A tyrosine on a helix near the target's C-terminus marks this binding site, alongside an exposed β-strand edge. The target is a bacterial BrnT family toxin. A 66-residue minibinder pairs its own strand with that edge and lays a helix across the neighbouring surface.

Target sequence: MFEWDENKNQQNLKKHKISFEEAVEIFDGIVFTAIDERYNYGETREISIGAIQGVVIITVVHTERNGNIRIISARKATPKERRQYYDYLARTT

Starting binder: QPPPIYPFLFRLVERGRLLYEAPAEVPADDSDEDLRDLPPADRALAQGLVAFIARAADVFAERRRQ

This is the structural model for those sequences.
Amino acid sequence: MFEWDENKNQQNLKKHKISFEEAVEIFDGIVFTAIDERYNYGETREISIGAIQGVVIITVVHTERNGNIRIISARKATPKERRQYYDYLARTT
Amino acid sequence: QPPPIYPFLFRLVERGRLLYEAPAEVPADDSDEDLRDLPPADRALAQGLVAFIARAADVFAERRRQ
Repeated sequence: MFEWDENKNQQNLKKHKISFEEAVEIFDGIVFTAIDERYNYGETREISIGAIQGVVIITVVHTERNGNIRIISARKATPKERRQYYDYLARTT
Repeated sequence: QPPPIYPFLFRLVERGRLLYEAPAEVPADDSDEDLRDLPPADRALAQGLVAFIARAADVFAERRRQ
């Protein structure tokens, strides 16, 4: 189950043109996640790379809280992140 | 002695199914200017994630050839 701060959602939409409603779509497809275990007292910090609308590669910062995924921010992937994601798809599918 | 704490864990998941998982050995390579535009707090995670994606591609491309 997903959760977020709605004010953060609106700020993210204005700044990055991506809503958190859109961002959570990455979890329905191929997603690569880095989990930062340096904050393992209470919460983890995680960064995921995936696709929305089938073609737009984004990076989502999130944490896990009591079995929920809390969305913190979402941005378009950097050129290197996007290139590596597409290279994976080209070589494996 | 407690086991070492790995600061990062990387996962490849496809539609809820875990396909590949590895602990992080993140290189301290700062030569990539694309990643230097990220905030310093995110750079190590992004570097490791890019490397993990490349590793996963090698693993699954190799399996398909076999």

All structures and binding effects here are computed, and none is measured. Each round mutates the parent sequence, meaning the best design so far. Target residues are always labelled as such, and all others belong to the binder.

Q: Is the V13Y, R15N variant worth synthesizing if my goal is tighter binding?

A: Probably not; predicted binding looks unchanged, so the start remains the parent sequence. Y13 keeps valine's packing and backbone hydrogen bond with target V31. N15 stops packing against target G29 but keeps its backbone bond there. These bonds need no particular side chain, which may explain the tie.

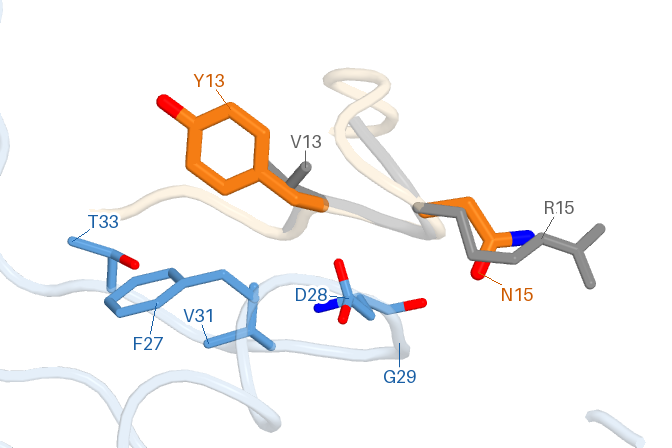
V13Y and R15N near target G29 and V31, with old side chains gray, new ones orange and target residues blue. Throughout, dashed lines are the polar contacts of just the one model drawn; the text counts only contacts that most of the models share.

Q: Would ordering F8I, R11A, L35A give me a better binder than I have now?

A: No, a far worse one is predicted, with no reliable bound structure. In the parent sequence, F8 touches target D36 and R38, R11 touches target I35, and L35 touches target K80. All three side chains shrink, so lost packing is a plausible cause.

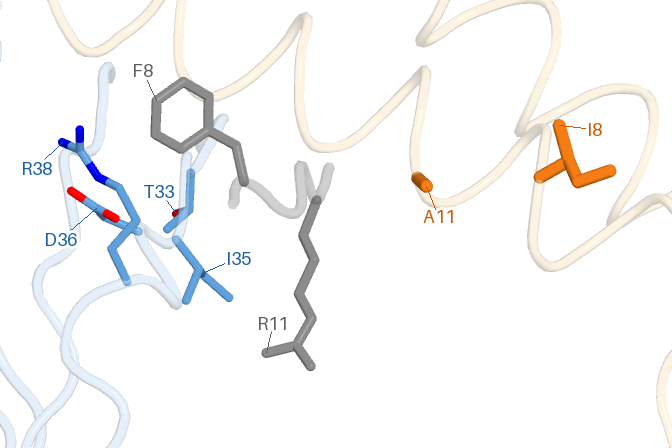
F8I and R11A laid onto the parent pose, near target T33, I35, D36 and R38.

Q: Which tag fits A46V, F60Q: better, worse or tie?

A: Better, by prediction, and both mutations enter the parent sequence. A46 only grazes target E81, whereas V46 rests against target I47 and E81, plausibly filling a gap with its extra methyl groups. Q60 keeps phenylalanine's contact with target T92 and adds target Y88. Some packing by R15, A56 and A61 is lost. This round cannot divide the credit between the mutations.

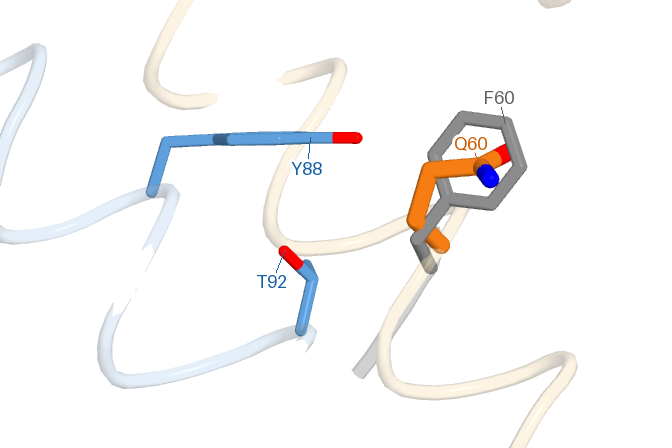
F60Q beside target Y88 and T92.

Q: Would D30P, L45M, Q60M outcompete the parent sequence for the target?

A: Yes, it is predicted to bind better, and all three mutations carry forward. M45 keeps leucine's contacts with target A34, D36 and I47 and adds target I35 and E46, suggesting that a longer, flexible chain fits these strands well. M60 holds target Y88 but releases target T92. P30, like D30, makes no lasting contact, though it could stiffen its loop. The combination wins despite losses that include P7's backbone bond to target E37.

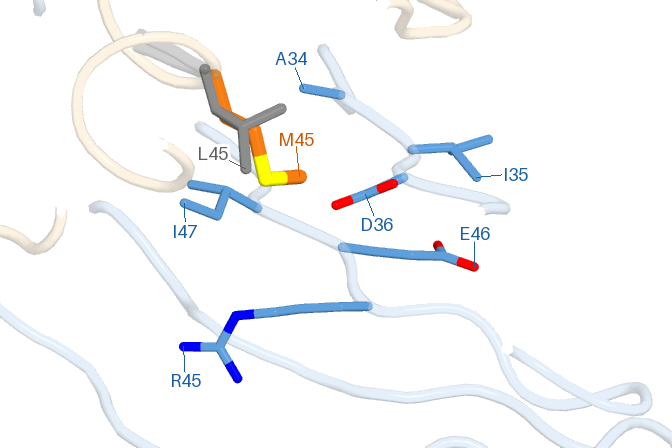
L45M among target A34, I35, D36, E46 and I47.

Q: Is R15A, V50A, R64M worth synthesizing for tighter binding?

A: No, predicted binding is far worse, and no dependable complex forms. Alanine probably cannot fill V50's place against target K80, E81 and Q84. Methionine also lacks the polar group with which R64 can hydrogen-bond to the backbone of target T92. R15A, opposite target G29, may contribute too.

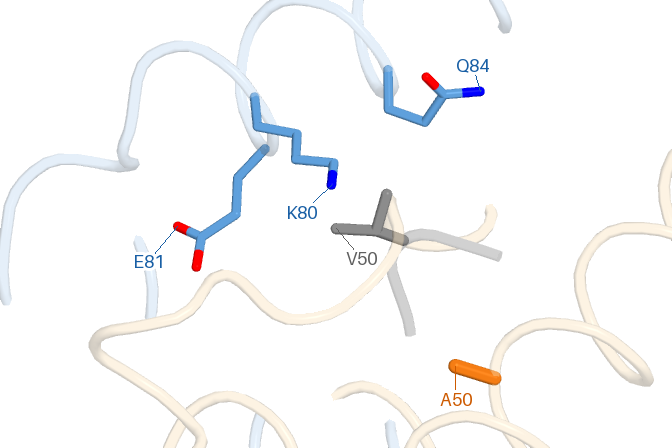
V50A laid onto the parent pose, beside target K80, E81 and Q84.

Q: Would ordering E14S, A54S, A57K give me a better binder?

A: No, it is expected to be much worse, and its placement is uncertain. E14 normally lies against target I30, while A54 only brushes the target. A57 sits against target Y88 and R91, where a long, positive lysine may be unwelcome.

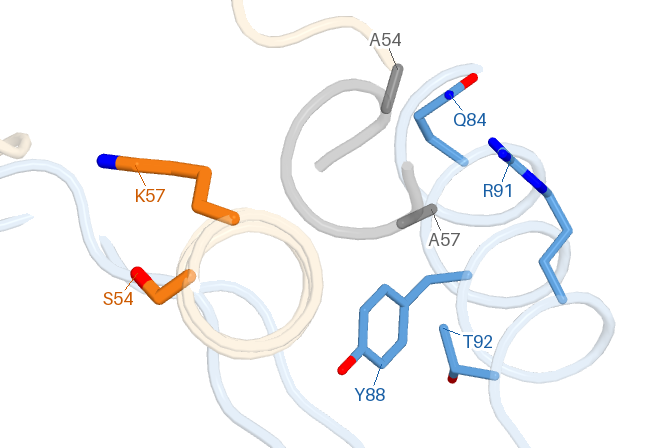
A57K and A54S on the parent pose, near target Q84, Y88 and R91.

Q: Is F8N, E14F, A54S better, worse or a tie?

A: Worse by a wide predicted margin, with no settled binding mode. Asparagine removes the ring that covers target I35 and D36, and F14 puts a bulky ring beside target I30. Either could disturb the paired strands, and A54S cannot be cleared.

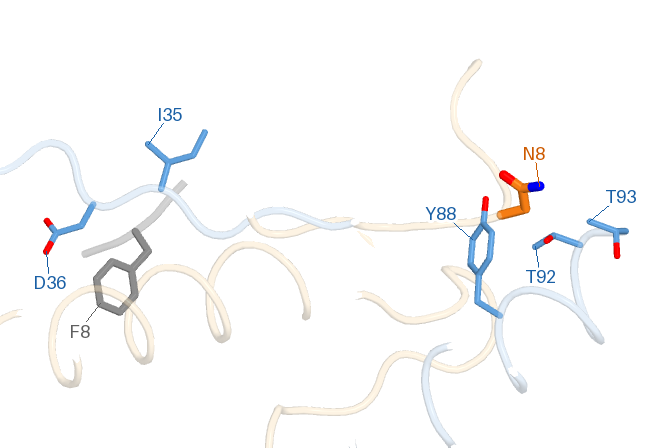
F8N on the parent pose, with target I35, D36 and Y88.

Q: Would E14F, A56L, A61Y outcompete the parent sequence?

A: No, it is predicted to lose heavily, without docking convincingly. A56 skims target F32 and Y88, and A61 skims target R91 and T92. Such light contact need not mean there is room for larger side chains. E14F, beside target I30, is also a suspect again.

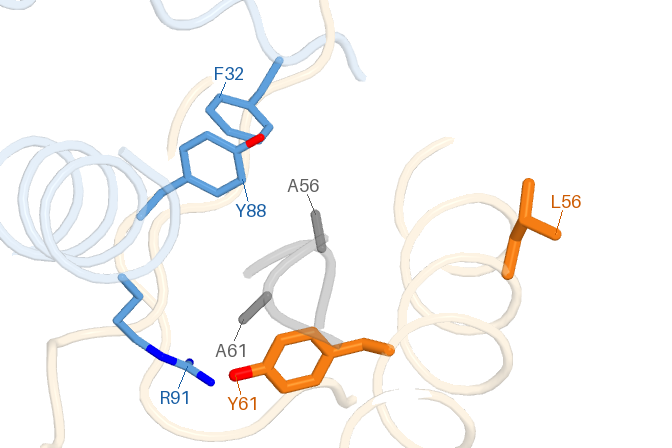
A61Y and A56L on the parent pose, near target F32, Y88 and R91.

Q: Is R11V, R15E worth making if I want tighter binding?

A: No, computed binding is far worse and the complex is unresolved. R11 and R15 make backbone bonds to target T33 and G29, respectively. Valine may lack arginine's reach to target I35, and glutamate may be repelled by nearby target D28.

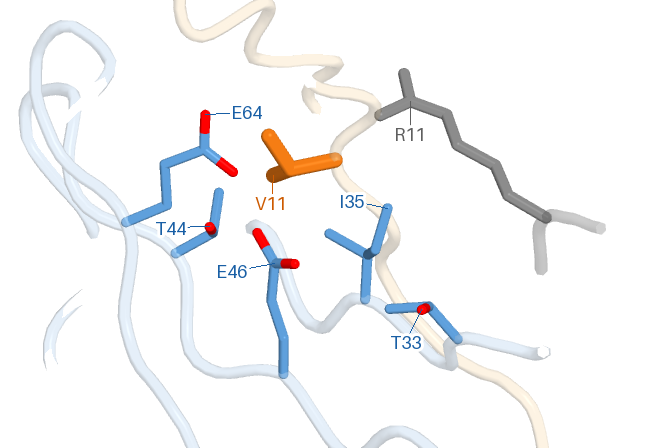
R11V on the parent pose, near target T33, I35 and E46.

Q: Would ordering F8L, P39S, V46L improve on my current binder?

A: No, the prediction is far worse, with no trustworthy pose. Leucine may cover target I35 and D36 less well than F8, or overfill V46's space by target I47 and E81. P39 has no stable target contact, so any effect there is probably indirect.

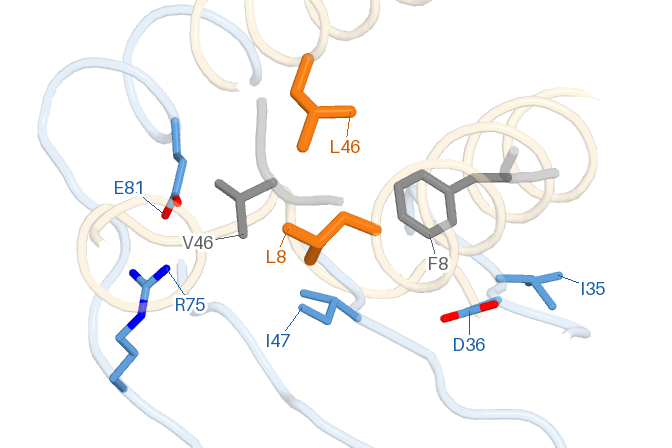
V46L and F8L on the parent pose, near target I35, D36, I47 and E81.

Q: How should V13Y, V46A be tagged: better, worse or tie?

A: Worse, and the predicted drop is large. A46 gives up valine's packing on target I47 and scarcely reaches target E81. The strand pairing also slips by two residues: L9 bonds to target T33 instead of target I35, R11 to target V31, and Y13 to target G29. V13Y is tolerated in the first round, which hints that losing V46 matters, although the parent sequence differs.

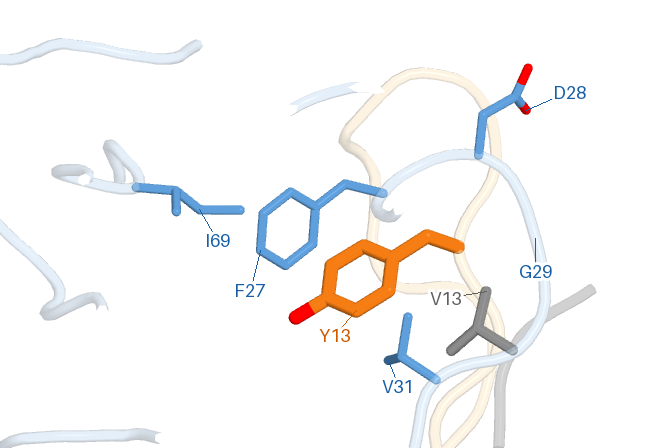
V13Y near target F27, G29 and V31, with the old binder laid onto the new pose.

Q: Would P7N, E14L beat the parent sequence to the target?

A: No, it is modelled as far weaker, with no clear placement. P7 meets target R38 and E14 meets target I30, at opposite ends of the pairing. Losing proline's rigidity or glutamate's charge could unsettle the strand, but the contacts do not say which.

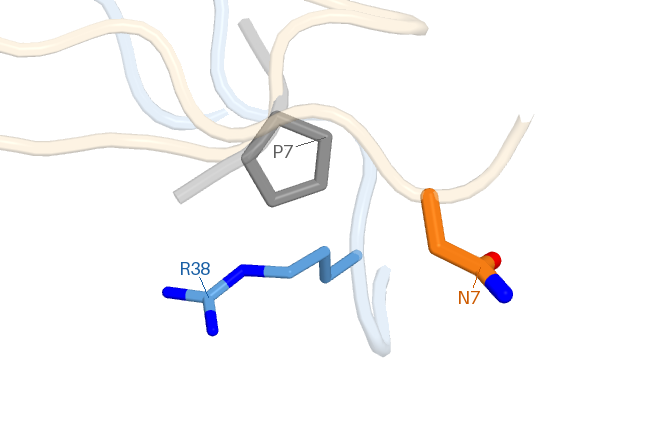
P7N on the parent pose, beside target R38.

Q: Is R15M, D58T, M60H worth synthesizing for higher affinity?

A: No, expected affinity falls sharply, and no credible complex emerges. Neutral threonine cannot replace D58's salt bridge to target R91, and histidine may suit target Y88 less than methionine does. The effect of R15M, opposite target G29, cannot be separated from these.

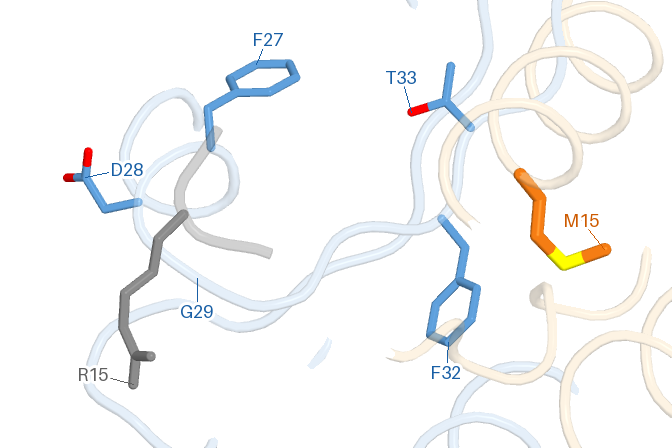
R15M on the parent pose, near target F27, D28 and G29.

Q: Would ordering Y6L, M45Q, A56Q get me a better binder?

A: No, a far worse one by prediction, and its pose shifts. M45 spans target A34 to D36, E46 and I47, but Q45 holds nothing steadily. Neither does Q56, and L6 only grazes target E37. F8 also loses target I35, and V50 loses target K80. Glutamine resembles methionine in length, so polarity may be the problem, though the other mutations could share the blame.

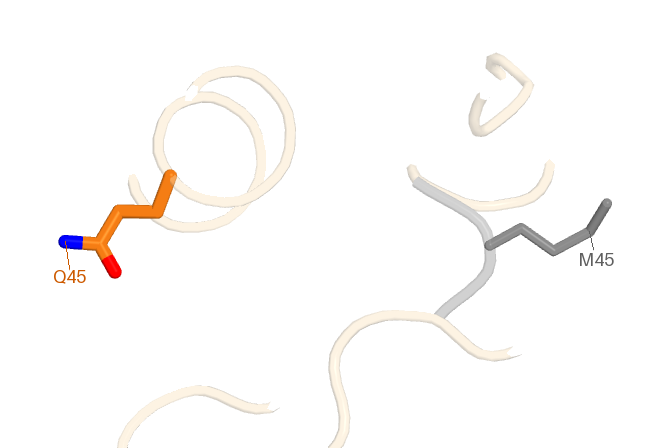
M45Q with the old binder laid onto the new pose and no target residue close enough to draw.

Q: Does F10T, R15Y, A57D rate as better, worse or a tie?

A: Much worse in the prediction, which finds no firm pose. Threonine removes F10's ring from target A34, and tyrosine adds a ring by target G29. Aspartate might attract target R91, but crowding a charge against target Y88 could cost more than it gains.

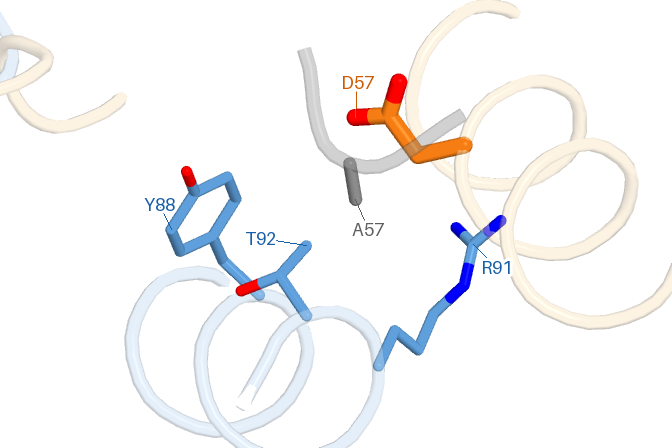
A57D on the parent pose, beside target Y88, R91 and T92.

Q: Would Y6D, A57K outcompete the parent sequence?

A: No, it is expected to lose badly. K57 keeps alanine's contacts with target Y88 and R91 and adds target D87, yet D58's salt bridge to target R91 disappears. On the strand, D6 brushes target R38, L9 gains target E37, and F8 loses target I35. The new contacts apparently fail to repay the lost ones.

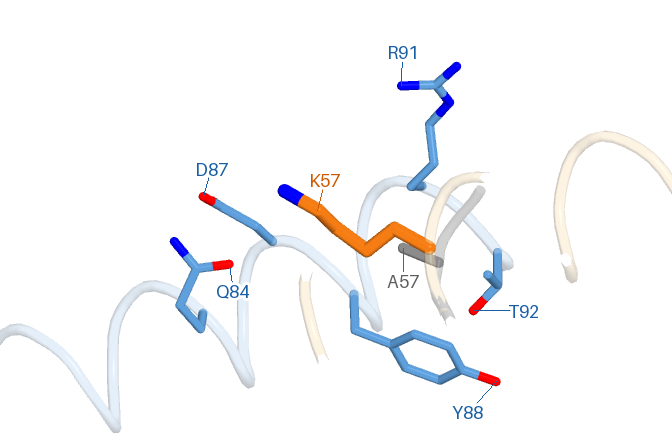
A57K among target D87, Y88 and R91.

Q: Is R11Q, M45Y worth synthesizing to tighten binding?

A: No, modelled binding is far poorer, with no reliable arrangement. A rigid tyrosine may not fit where methionine bends between target A34 and I47. Glutamine could also weaken R11's packing against target I35.

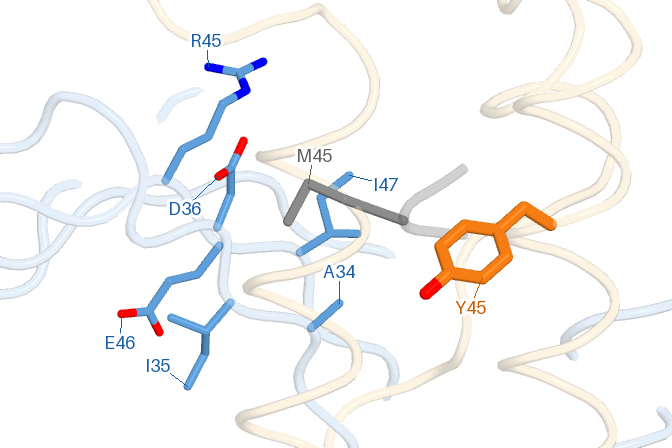
M45Y on the parent pose, among target A34, D36, E46 and I47.

Q: Would ordering V13T, R15N give me a better binder?

A: No, it is predicted to be far worse, and its position is undefined. N15 keeps the backbone bond to target G29 in the first round, so suspicion leans toward threonine, which puts a hydroxyl into V13's nonpolar contact with target V31. The changed parent sequence makes this tentative.

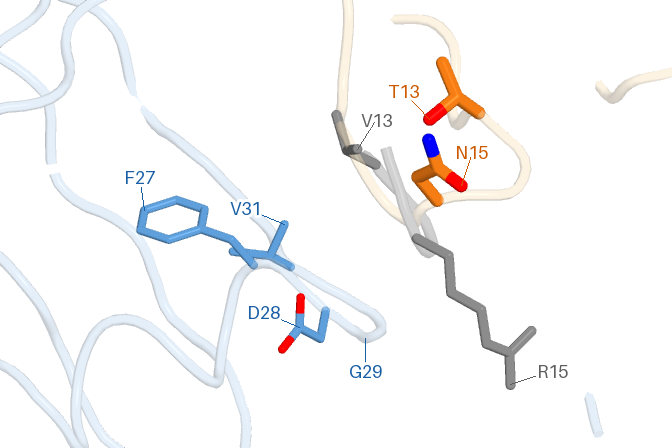
V13T and R15N on the parent pose, near target G29 and V31.

Q: Which tag suits V13L, D42Y, M45F: better, worse or tie?

A: Worse, by a large computed margin and without a convincing complex. Tyrosine removes the charge behind D42's salt bridge to target R45, and two new rings may crowd target I47. Leucine also changes the shape facing target V31.

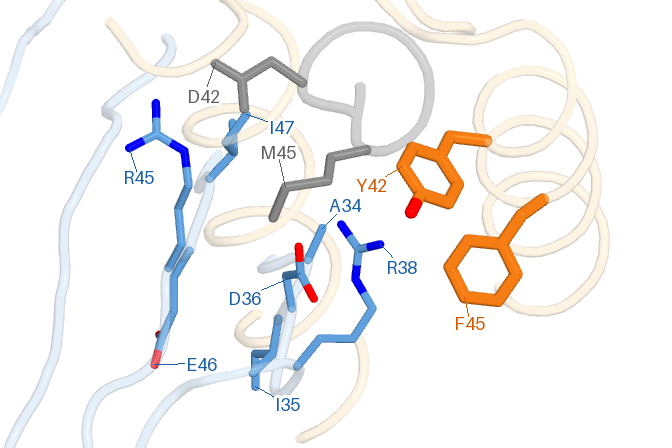
M45F and D42Y on the parent pose, near target D36, R45 and I47.

The best design comes from round four and is predicted to bind far better than the start. Its net mutations are D30P, L45M, A46V and F60M.

Final binder: QPPPIYPFLFRLVERGRLLYEAPAEVPADPSDEDLRDLPPADRAMVQGLVAFIARAADVMAERRRQ

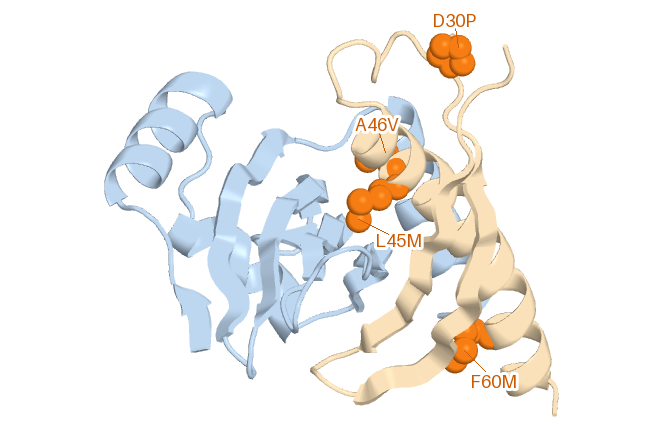
The final complex, with the target pale blue, the binder pale orange and side chains that differ from the start as orange spheres.

The predictions favor a binder strand held in register, with L9, R11, V13 and R15 making backbone bonds to target I35, T33, V31 and G29, respectively. Aromatic F8 and F10 cover target A34 to D36, L12 meets target F32 and Y88, and E14 rests on target I30.

On the helix, they favor a closely fitted nonpolar face: flexible M45 and compact V46 by target I47, V50 against the target helix, L49, F52 and I53 around target F32, and small A57 with M60 at target Y88. At the edges, acidic D42 and D58 pair with target R45 and R91, and R64 bonds to the backbone of target T92.

They disfavor replacing F8's ring, putting polar or aromatic residues at position 45, charging position 57, or removing either salt bridge. Because every round combines mutations, these preferences remain inferences about each position.